The binder covers one face of the target's β-sheet, where greasy strand residues lie beside a lysine-bearing edge, together with the acidic flank of a neighboring helix and the loop that follows the central strand. The target is the stress-response A/B barrel domain-containing protein from Peptostreptococcus, and the binder is a 79-residue minibinder. No binding result given here was measured; each one, like each structure, was computed by a model.

Target sequence: MKHIVLFKFEDRDCLDKVDRLLEETYEKLENTHKVIEGYKFSINCLEDKENNMDIILFVDLASSEALPAYINHPDHQEVLAKLKSLGLKDKSVIDIH

Starting binder sequence: QRNFSQRETRNIVLLAAAFVRMRRRRRSSEESDREDARELINLFRSAIEQIERGEVRVSESELEMLRMALAAAERRLAQ

Modelled complex:
Amino acid sequence: MKHIVLFKFEDRDCLDKVDRLLEETYEKLENTHKVIEGYKFSINCLEDKENNMDIILFVDLASSEALPAYINHPDHQEVLAKLKSLGLKDKSVIDIH
Amino acid sequence: QRNFSQRETRNIVLLAAAFVRMRRRRRSSEESDREDARELINLFRSAIEQIERGEVRVSESELEMLRMALAAAERRLAQ
Repeated sequence: MKHIVLFKFEDRDCLDKVDRLLEETYEKLENTHKVIEGYKFSINCLEDKENNMDIILFVDLASSEALPAYINHPDHQEVLAKLKSLGLKDKSVIDIH
Repeated sequence: QRNFSQRETRNIVLLAAAFVRMRRRRRSSEESDREDARELINLFRSAIEQIERGEVRVSESELEMLRMALAAAERRLAQ
């Protein structure tokens, strides 16, 4: 299962901090906690005037049955709280089974 | 194969726009990118077909974004 998350922030000045935060968190979710099978993300560093999303995060899960362990993991809940404190404005999800 | 709601179609358009502008940053590999491109091709094609059948509605510019994203995914699969 591909779990795809789109993030939009109020201010792009935080994106370097977000980059490090996502890497630190998702590395542990994959390799320490083993609640995901893999991840990658891209940051749109282009200045554009359209209302585009800033980050695409790809999360690989064994199946939809693995989603609750990831969603409810304390480190996942904590990273979302930190993203909100950094100005997370919008989050959109696409799941591909 | 899959029918998308209006809300799901809106999220797929957002993904398409971001995918076209995406810069490769973290944990990217050719095999991983090809695998994702394969999945995204199927997703974008299904959304375009539903729009062309009139089952969901988007603007002309949104439909063009989906077509651009499909072409980009096809190019990445060919690498």

In the starting design, two binder helices and the loop between them made the modelled contacts. On helix 1, binder Leu15 lay against target Ile4, Leu6, Ile56 and Ile94, with binder Asn11 and Ala18 at the edges of this patch. Binder Arg21 formed salt bridges with target Asp48 and Glu50. In the loop, binder Arg26 paired with target Asp19 and Glu23, and binder Arg27 with target Glu27 and Glu30. On helix 2, binder Asp33 and Asp36 faced target Lys40, Asp36 also reached target Lys2, and binder Leu43 rested on target Ile94 and Ile96. This design was the first template.

### Design 1: alanine 17 to asparagine

The substitution of alanine 17 to asparagine, on binder helix 1, scored above the template, a plain predicted gain. Alanine had made only marginal contact with target Asn52, whereas asparagine hydrogen-bonded to it. Binder Arg24 also gained a salt bridge with target Asp16. A polar side chain probably suits this polar loop better than a methyl group. Asparagine 17 was carried into the new template.

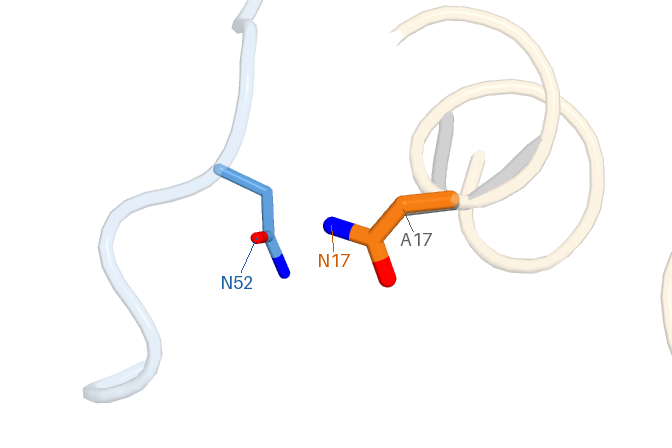
Alanine 17 (gray) to asparagine (orange) on the binder, with target Asn52 in blue. In every panel, a dashed line is a polar contact in that particular model; the description keeps to bonds found in a majority of the models.

### Design 2: arginine 24 to histidine, arginine 27 to leucine, aspartate 36 to glutamate

This design combined arginine 24 to histidine and arginine 27 to leucine, both in the binder loop, with aspartate 36 to glutamate on helix 2. It scored far below the template. Arg24 had bridged target Asp16 and Asp19, and histidine kept only a faint contact with target Ser42. Arg27 had bridged target Glu27 and Glu30, and leucine held no lasting contact. Glutamate 36 kept target Lys40 but lost Lys2. Losing positive charge opposite target acids probably contributed, though the three substitutions cannot be separated here. The template was unchanged.

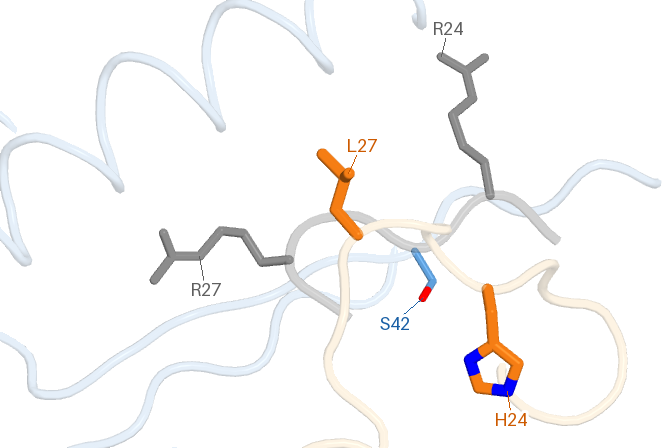
Arginine 24 to histidine and arginine 27 to leucine, with the old binder laid onto the new pose and target Ser42 drawn.

### Design 3: arginine 27 to isoleucine

Arginine 27 to isoleucine, tested alone in the binder loop, is predicted to weaken binding, by a plain margin. The arginine had paired with target Glu27 and Glu30 while lying along Tyr39 and Lys40. Isoleucine kept none of these contacts. An uncharged, shorter side chain cannot form those salt bridges, which is the likely reason for the loss. Arginine 27 stayed in the template.

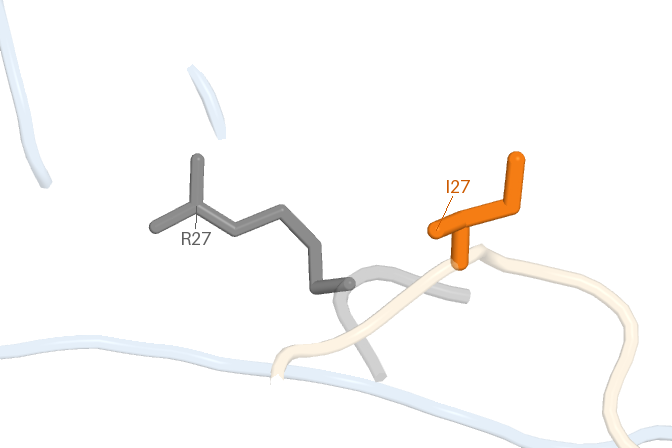
Arginine 27 to isoleucine, with the old binder laid onto the new pose; no target residue is close enough to be drawn.

### Design 4: arginine 21 to asparagine, arginine 76 to valine

With arginine 21 to asparagine at the end of helix 1 and arginine 76 to valine on helix 3, the design scored above the template, a plain predicted gain. In the template, Arg21 had no longer held its starting salt bridges and only grazed target Asn44 and Asn52; asparagine settled against target Leu46. Residue 76 touched no target residue before or after. Binder Leu14 gained contact with target Met53, while binder Ser32 lost its hydrogen bond to Lys40. The contacts do not show which substitution mattered, and both were carried forward.

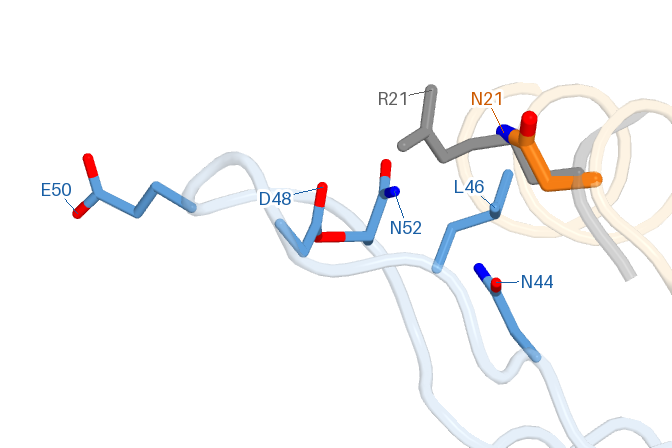
Arginine 21 to asparagine on the binder, with target Asn44, Leu46, Asp48, Glu50 and Asn52 drawn.

### Design 5: methionine 22 to phenylalanine

Methionine 22 to phenylalanine, where helix 1 gives way to the loop, brought a large predicted loss. Methionine had rested on target Ser42 and Ile56. Phenylalanine touched both and added Ile43, Asn44, Met53, Asp54 and Ile55. Meanwhile, binder Leu14 lost target Met53, and binder Arg24 lost its salt bridge with target Asp16. The bulkier ring may have disturbed these neighbors, but the contacts alone do not account for so large a drop. Methionine 22 was retained.

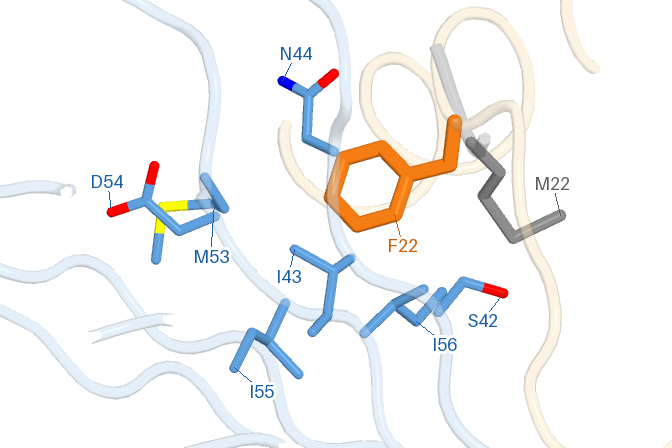
Methionine 22 to phenylalanine on the binder, with target Ser42, Ile43, Asn44, Met53, Asp54, Ile55 and Ile56 drawn.

### Design 6: isoleucine 12 to threonine, phenylalanine 19 to glutamate, arginine 25 to lysine

Isoleucine 12 to threonine and phenylalanine 19 to glutamate on helix 1, joined by arginine 25 to lysine in the loop, gave a design far below the template. The original residues had made only slight contacts: Ile12 with target Ile94, Phe19 with Ile56, and Arg25 with Phe41 and Ser42. All three contacts vanished, and the binder adopted a different modelled pose. Two of the substitutions replaced greasy side chains with polar or charged ones, a plausible source of trouble, but no single change can be blamed. None was kept.

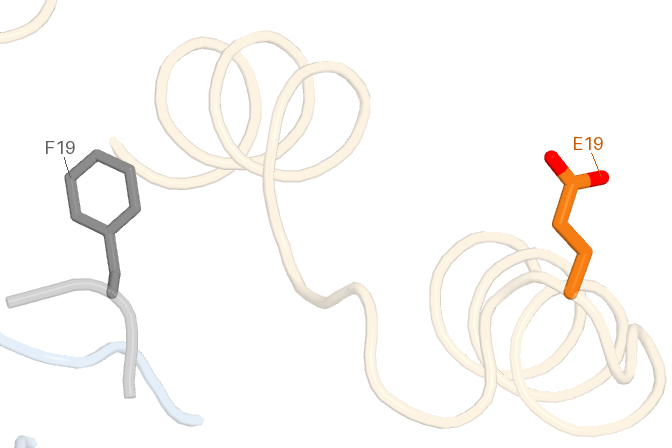
Phenylalanine 19 to glutamate, with the old binder laid onto the new pose; no target residue is close enough to be drawn.

### Design 7: leucine 14 to methionine, methionine 22 to arginine, aspartate 33 to glutamate

Leucine 14 to methionine, methionine 22 to arginine and aspartate 33 to glutamate were made together, and the design scored plainly below the template. Methionine 14 kept target Met53 but lost Asn51; arginine 22 kept Ser42 but lost Ile56; glutamate 33 preserved the salt bridge with Lys40. Elsewhere, binder Asn11 lost its hydrogen bond to the backbone of target Val93, and binder Arg24 lost Asp16. New hydrogen bonds from binder residues 17, 21 and 23 did not offset the predicted loss. The cause remains unresolved, and the template stood.

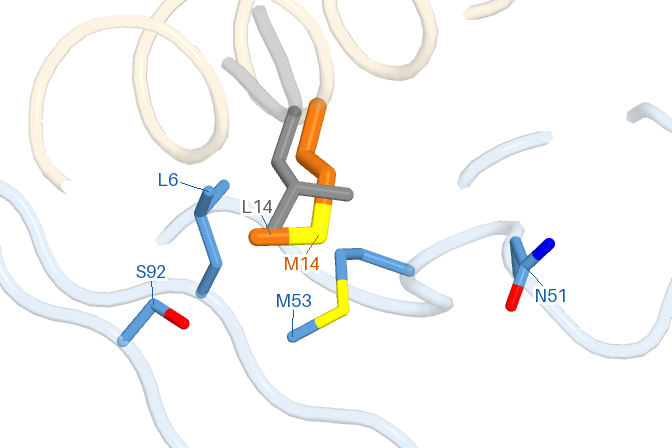
Leucine 14 to methionine on the binder, with target Leu6, Asn51, Met53 and Ser92 drawn.

### Design 8: arginine 2 to proline

Arginine 2 to proline, near the binder's N-terminus, left the predicted score essentially level with the template. Neither residue made a lasting contact with the target, which fits the absence of a clear effect. Binder Leu43 gained contact with target Ile94, without a visible benefit. The substitution was not carried forward.

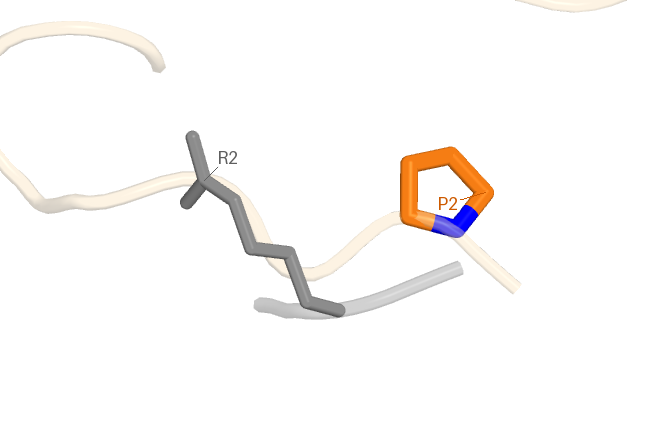
Arginine 2 to proline on the binder; no target residue is close enough to be drawn.

### Design 9: aspartate 36 to glutamate

Aspartate 36 to glutamate on helix 2, now tested alone, is predicted to weaken binding by a large margin. Aspartate had bridged target Lys2 and Lys40 while resting against Phe58. Glutamate kept Lys40 and Phe58 but lost the salt bridge with Lys2. Since the charge was unchanged, the longer side chain probably fitted less well between the two lysines. Aspartate 36 remained in the template.

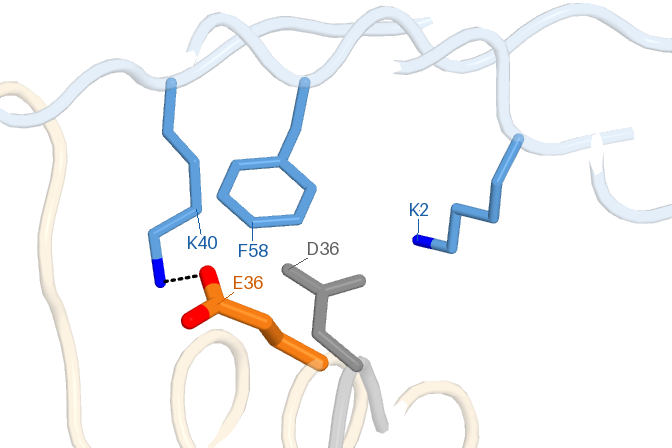
Aspartate 36 to glutamate on the binder, with target Lys2, Lys40 and Phe58 drawn.

### Design 10: asparagine 11 to aspartate, methionine 22 to glutamine, arginine 23 to serine

Asparagine 11 to aspartate on helix 1, with methionine 22 to glutamine and arginine 23 to serine at the start of the loop, produced a plain predicted gain over the template. Residue 11 exchanged a hydrogen bond to the backbone of target Val93 for one to Ser92 and stayed against Ile94. Glutamine 22 gave up contact with Ile56 and hydrogen-bonded to Ser42. Serine 23 left Leu46 but hydrogen-bonded to Ile43 through both its backbone and its side chain. Binder Asn17 moved its hydrogen bond from Asn52 to Asn44. Small polar side chains may suit this stretch, though the gain belongs to the trio. All three entered the template.

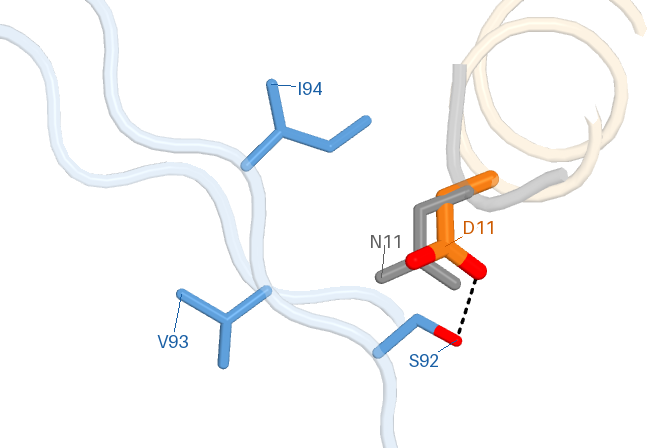
Asparagine 11 to aspartate on the binder, with target Ser92, Val93 and Ile94 drawn.

### Design 11: phenylalanine 19 to serine, arginine 27 to asparagine, leucine 40 to valine

Phenylalanine 19 to serine, arginine 27 to asparagine and leucine 40 to valine together scored far below the template. The model could not place this design reliably, so its new contacts cannot be read. At stake were the salt bridges of Arg27 with target Glu27 and Glu30, the contact of Leu40 with Phe58, and the slight touch of Phe19 on Ile56. Loss of charge at residue 27 is a likely contributor, but the other two changes may matter as well. The template was kept.

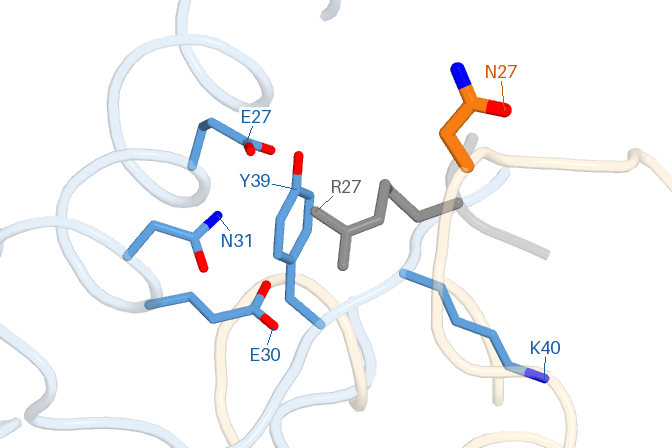
Arginine 27 to asparagine, with the variant laid onto the earlier design's pose and target Glu27, Glu30, Asn31, Tyr39 and Lys40 drawn.

### Design 12: leucine 40 to threonine, leucine 43 to alanine

Leucine 40 to threonine and leucine 43 to alanine, both on helix 2, led to a large predicted loss. Once more the model gave no dependable placement. Leu40 had rested on target Phe58, and Leu43 had lightly touched Ile94 and Ile96. Both substitutions removed greasy bulk facing a greasy surface, which probably hurt, although their shares cannot be divided. Both leucines stayed.

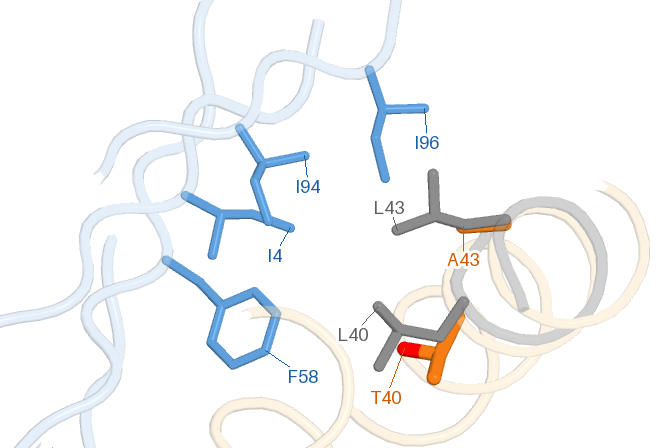
Leucine 40 to threonine and leucine 43 to alanine, with the variant laid onto the earlier design's pose and target Ile4, Phe58, Ile94 and Ile96 drawn.

### Design 13: arginine 24 to tryptophan

Arginine 24 to tryptophan, a single substitution in the loop, scored far below the template. Arginine had bridged target Asp16 and Asp19 and lain against Ile43. Tryptophan instead met Lys40, Phe41, Ser42 and Phe58, a broad contact that came without the salt bridges. Binder Ser32 also lost its backbone hydrogen bond to Lys40. The missing positive charge opposite two aspartates is the likeliest reason. Arginine 24 was retained.

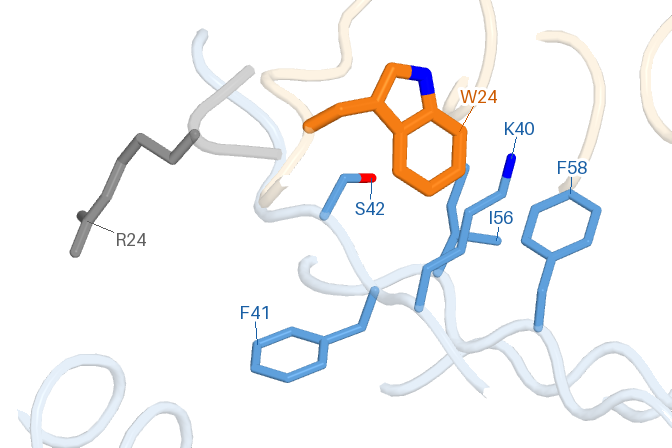
Arginine 24 to tryptophan, with the old binder laid onto the new pose and target Lys40, Phe41, Ser42, Ile56 and Phe58 drawn.

### Design 14: serine 28 to aspartate, aspartate 36 to serine

Serine 28 to aspartate in the loop and aspartate 36 to serine on helix 2 are together predicted to weaken binding greatly. Ser28 had only brushed target Lys40, and aspartate made no lasting contact. Serine 36 touched Lys2 but could not replace the salt bridges to Lys2 and Lys40. The modelled pose also shifted. Loss of negative charge at residue 36 probably contributed, but the paired change leaves this unproven. The template was unaltered.

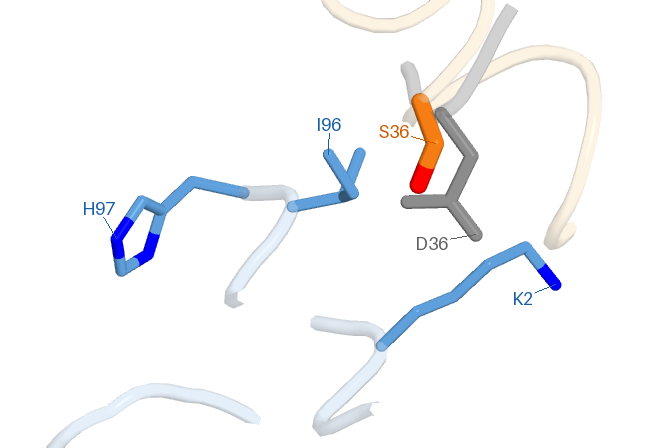
Aspartate 36 to serine, with the old binder laid onto the new pose and target Lys2, Ile96 and His97 drawn.

### Design 15: leucine 14 to phenylalanine

Leucine 14 to phenylalanine on helix 1 made no real difference to the predicted score. Leucine had contacted target Asn52 and Met53; phenylalanine kept Met53 and exchanged Asn52 for Asn51. Both are greasy side chains with similar contacts, which may explain the near tie. Leucine 14 stayed in the template.

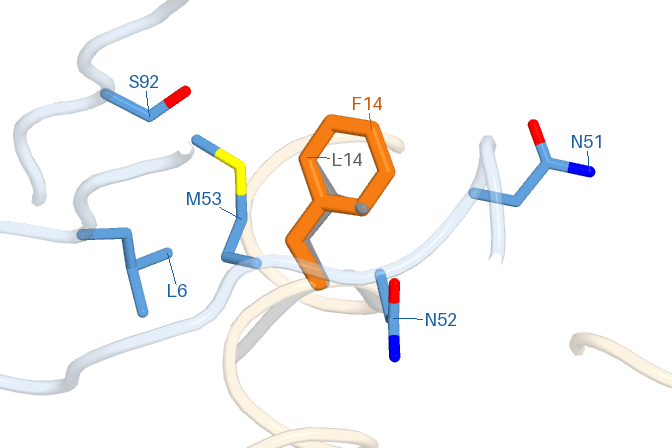
Leucine 14 to phenylalanine on the binder, with target Leu6, Asn51, Asn52, Met53 and Ser92 drawn.

### Design 16: arginine 26 to isoleucine, aspartate 36 to leucine

Arginine 26 to isoleucine in the loop, paired with aspartate 36 to leucine on helix 2, scored plainly below the template. Arg26 had bridged target Asp19 and shared a backbone hydrogen bond with Phe41; isoleucine only skimmed Lys40. Leucine 36 touched Lys2 and Phe58 but lost both salt bridges. Extra contacts from binder Glu39 and Leu43 did not compensate. Removing charges that faced opposite charges probably cost more than the greasy contacts returned. Neither substitution was adopted.

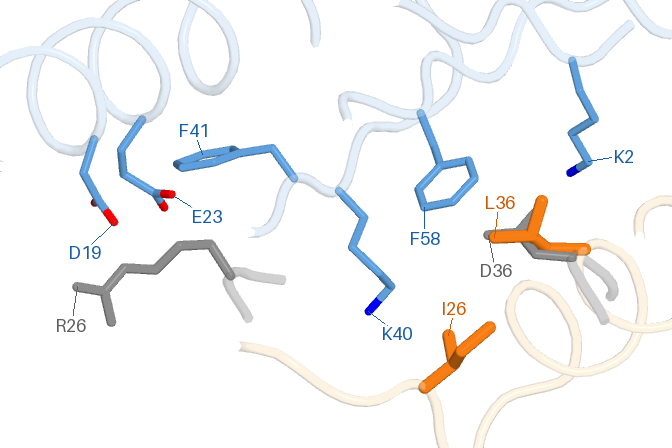
Arginine 26 to isoleucine and aspartate 36 to leucine on the binder, with target Lys2, Asp19, Glu23, Lys40, Phe41 and Phe58 drawn.

### The final design and what the target favors

The best design overall was the one formed at design 10, and it is predicted to bind far more strongly than the start. It carries asparagine 17, asparagine 21, valine 76, aspartate 11, glutamine 22 and serine 23.

Final binder sequence: QRNFSQRETRDIVLLANAFVNQSRRRRSSEESDREDARELINLFRSAIEQIERGEVRVSESELEMLRMALAAAERVLAQ

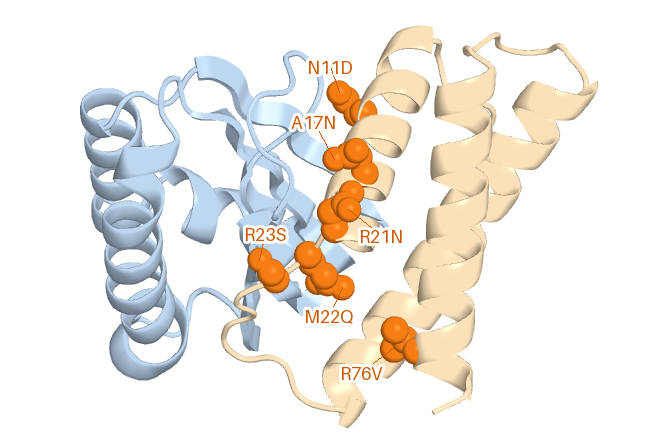
The whole final complex, with the target in pale blue, the binder in pale orange and the side chains that differ from the start as orange spheres.

The predictions favor a binder that matches the target's charges on both sides of a greasy center. Facing the acidic helix, arginine is favored at binder positions 24 and 27: tryptophan at 24 and isoleucine at 27 each lowered the score alone, and the other replacements fell within losing combinations. Arginine 26 appears useful too, but was tested only alongside a change at 36.

Facing target Lys2 and Lys40, the predictions favor aspartate at position 36. Even glutamate alone brought a large loss, so both charge and length seem to matter. Serine and leucine there also accompanied losses.

Over the greasy strands, leucines at 40 and 43 are the cautious choice, since shrinking them coincided with large losses in combined designs. Position 14 accepted phenylalanine as readily as leucine. Leu15 and Ala18 contact the same sheet but were never varied.

Near the target's loop, asparagine at 17 is favored by a single-substitution gain. Aspartate 11, glutamine 22 and serine 23 are favored as a set, and asparagine 21 only together with valine 76. Phenylalanine at 22 is best avoided: it touched more of the target, yet scored far lower. Across these predictions, added contact was a poor substitute for matched charge and a side chain of suitable size.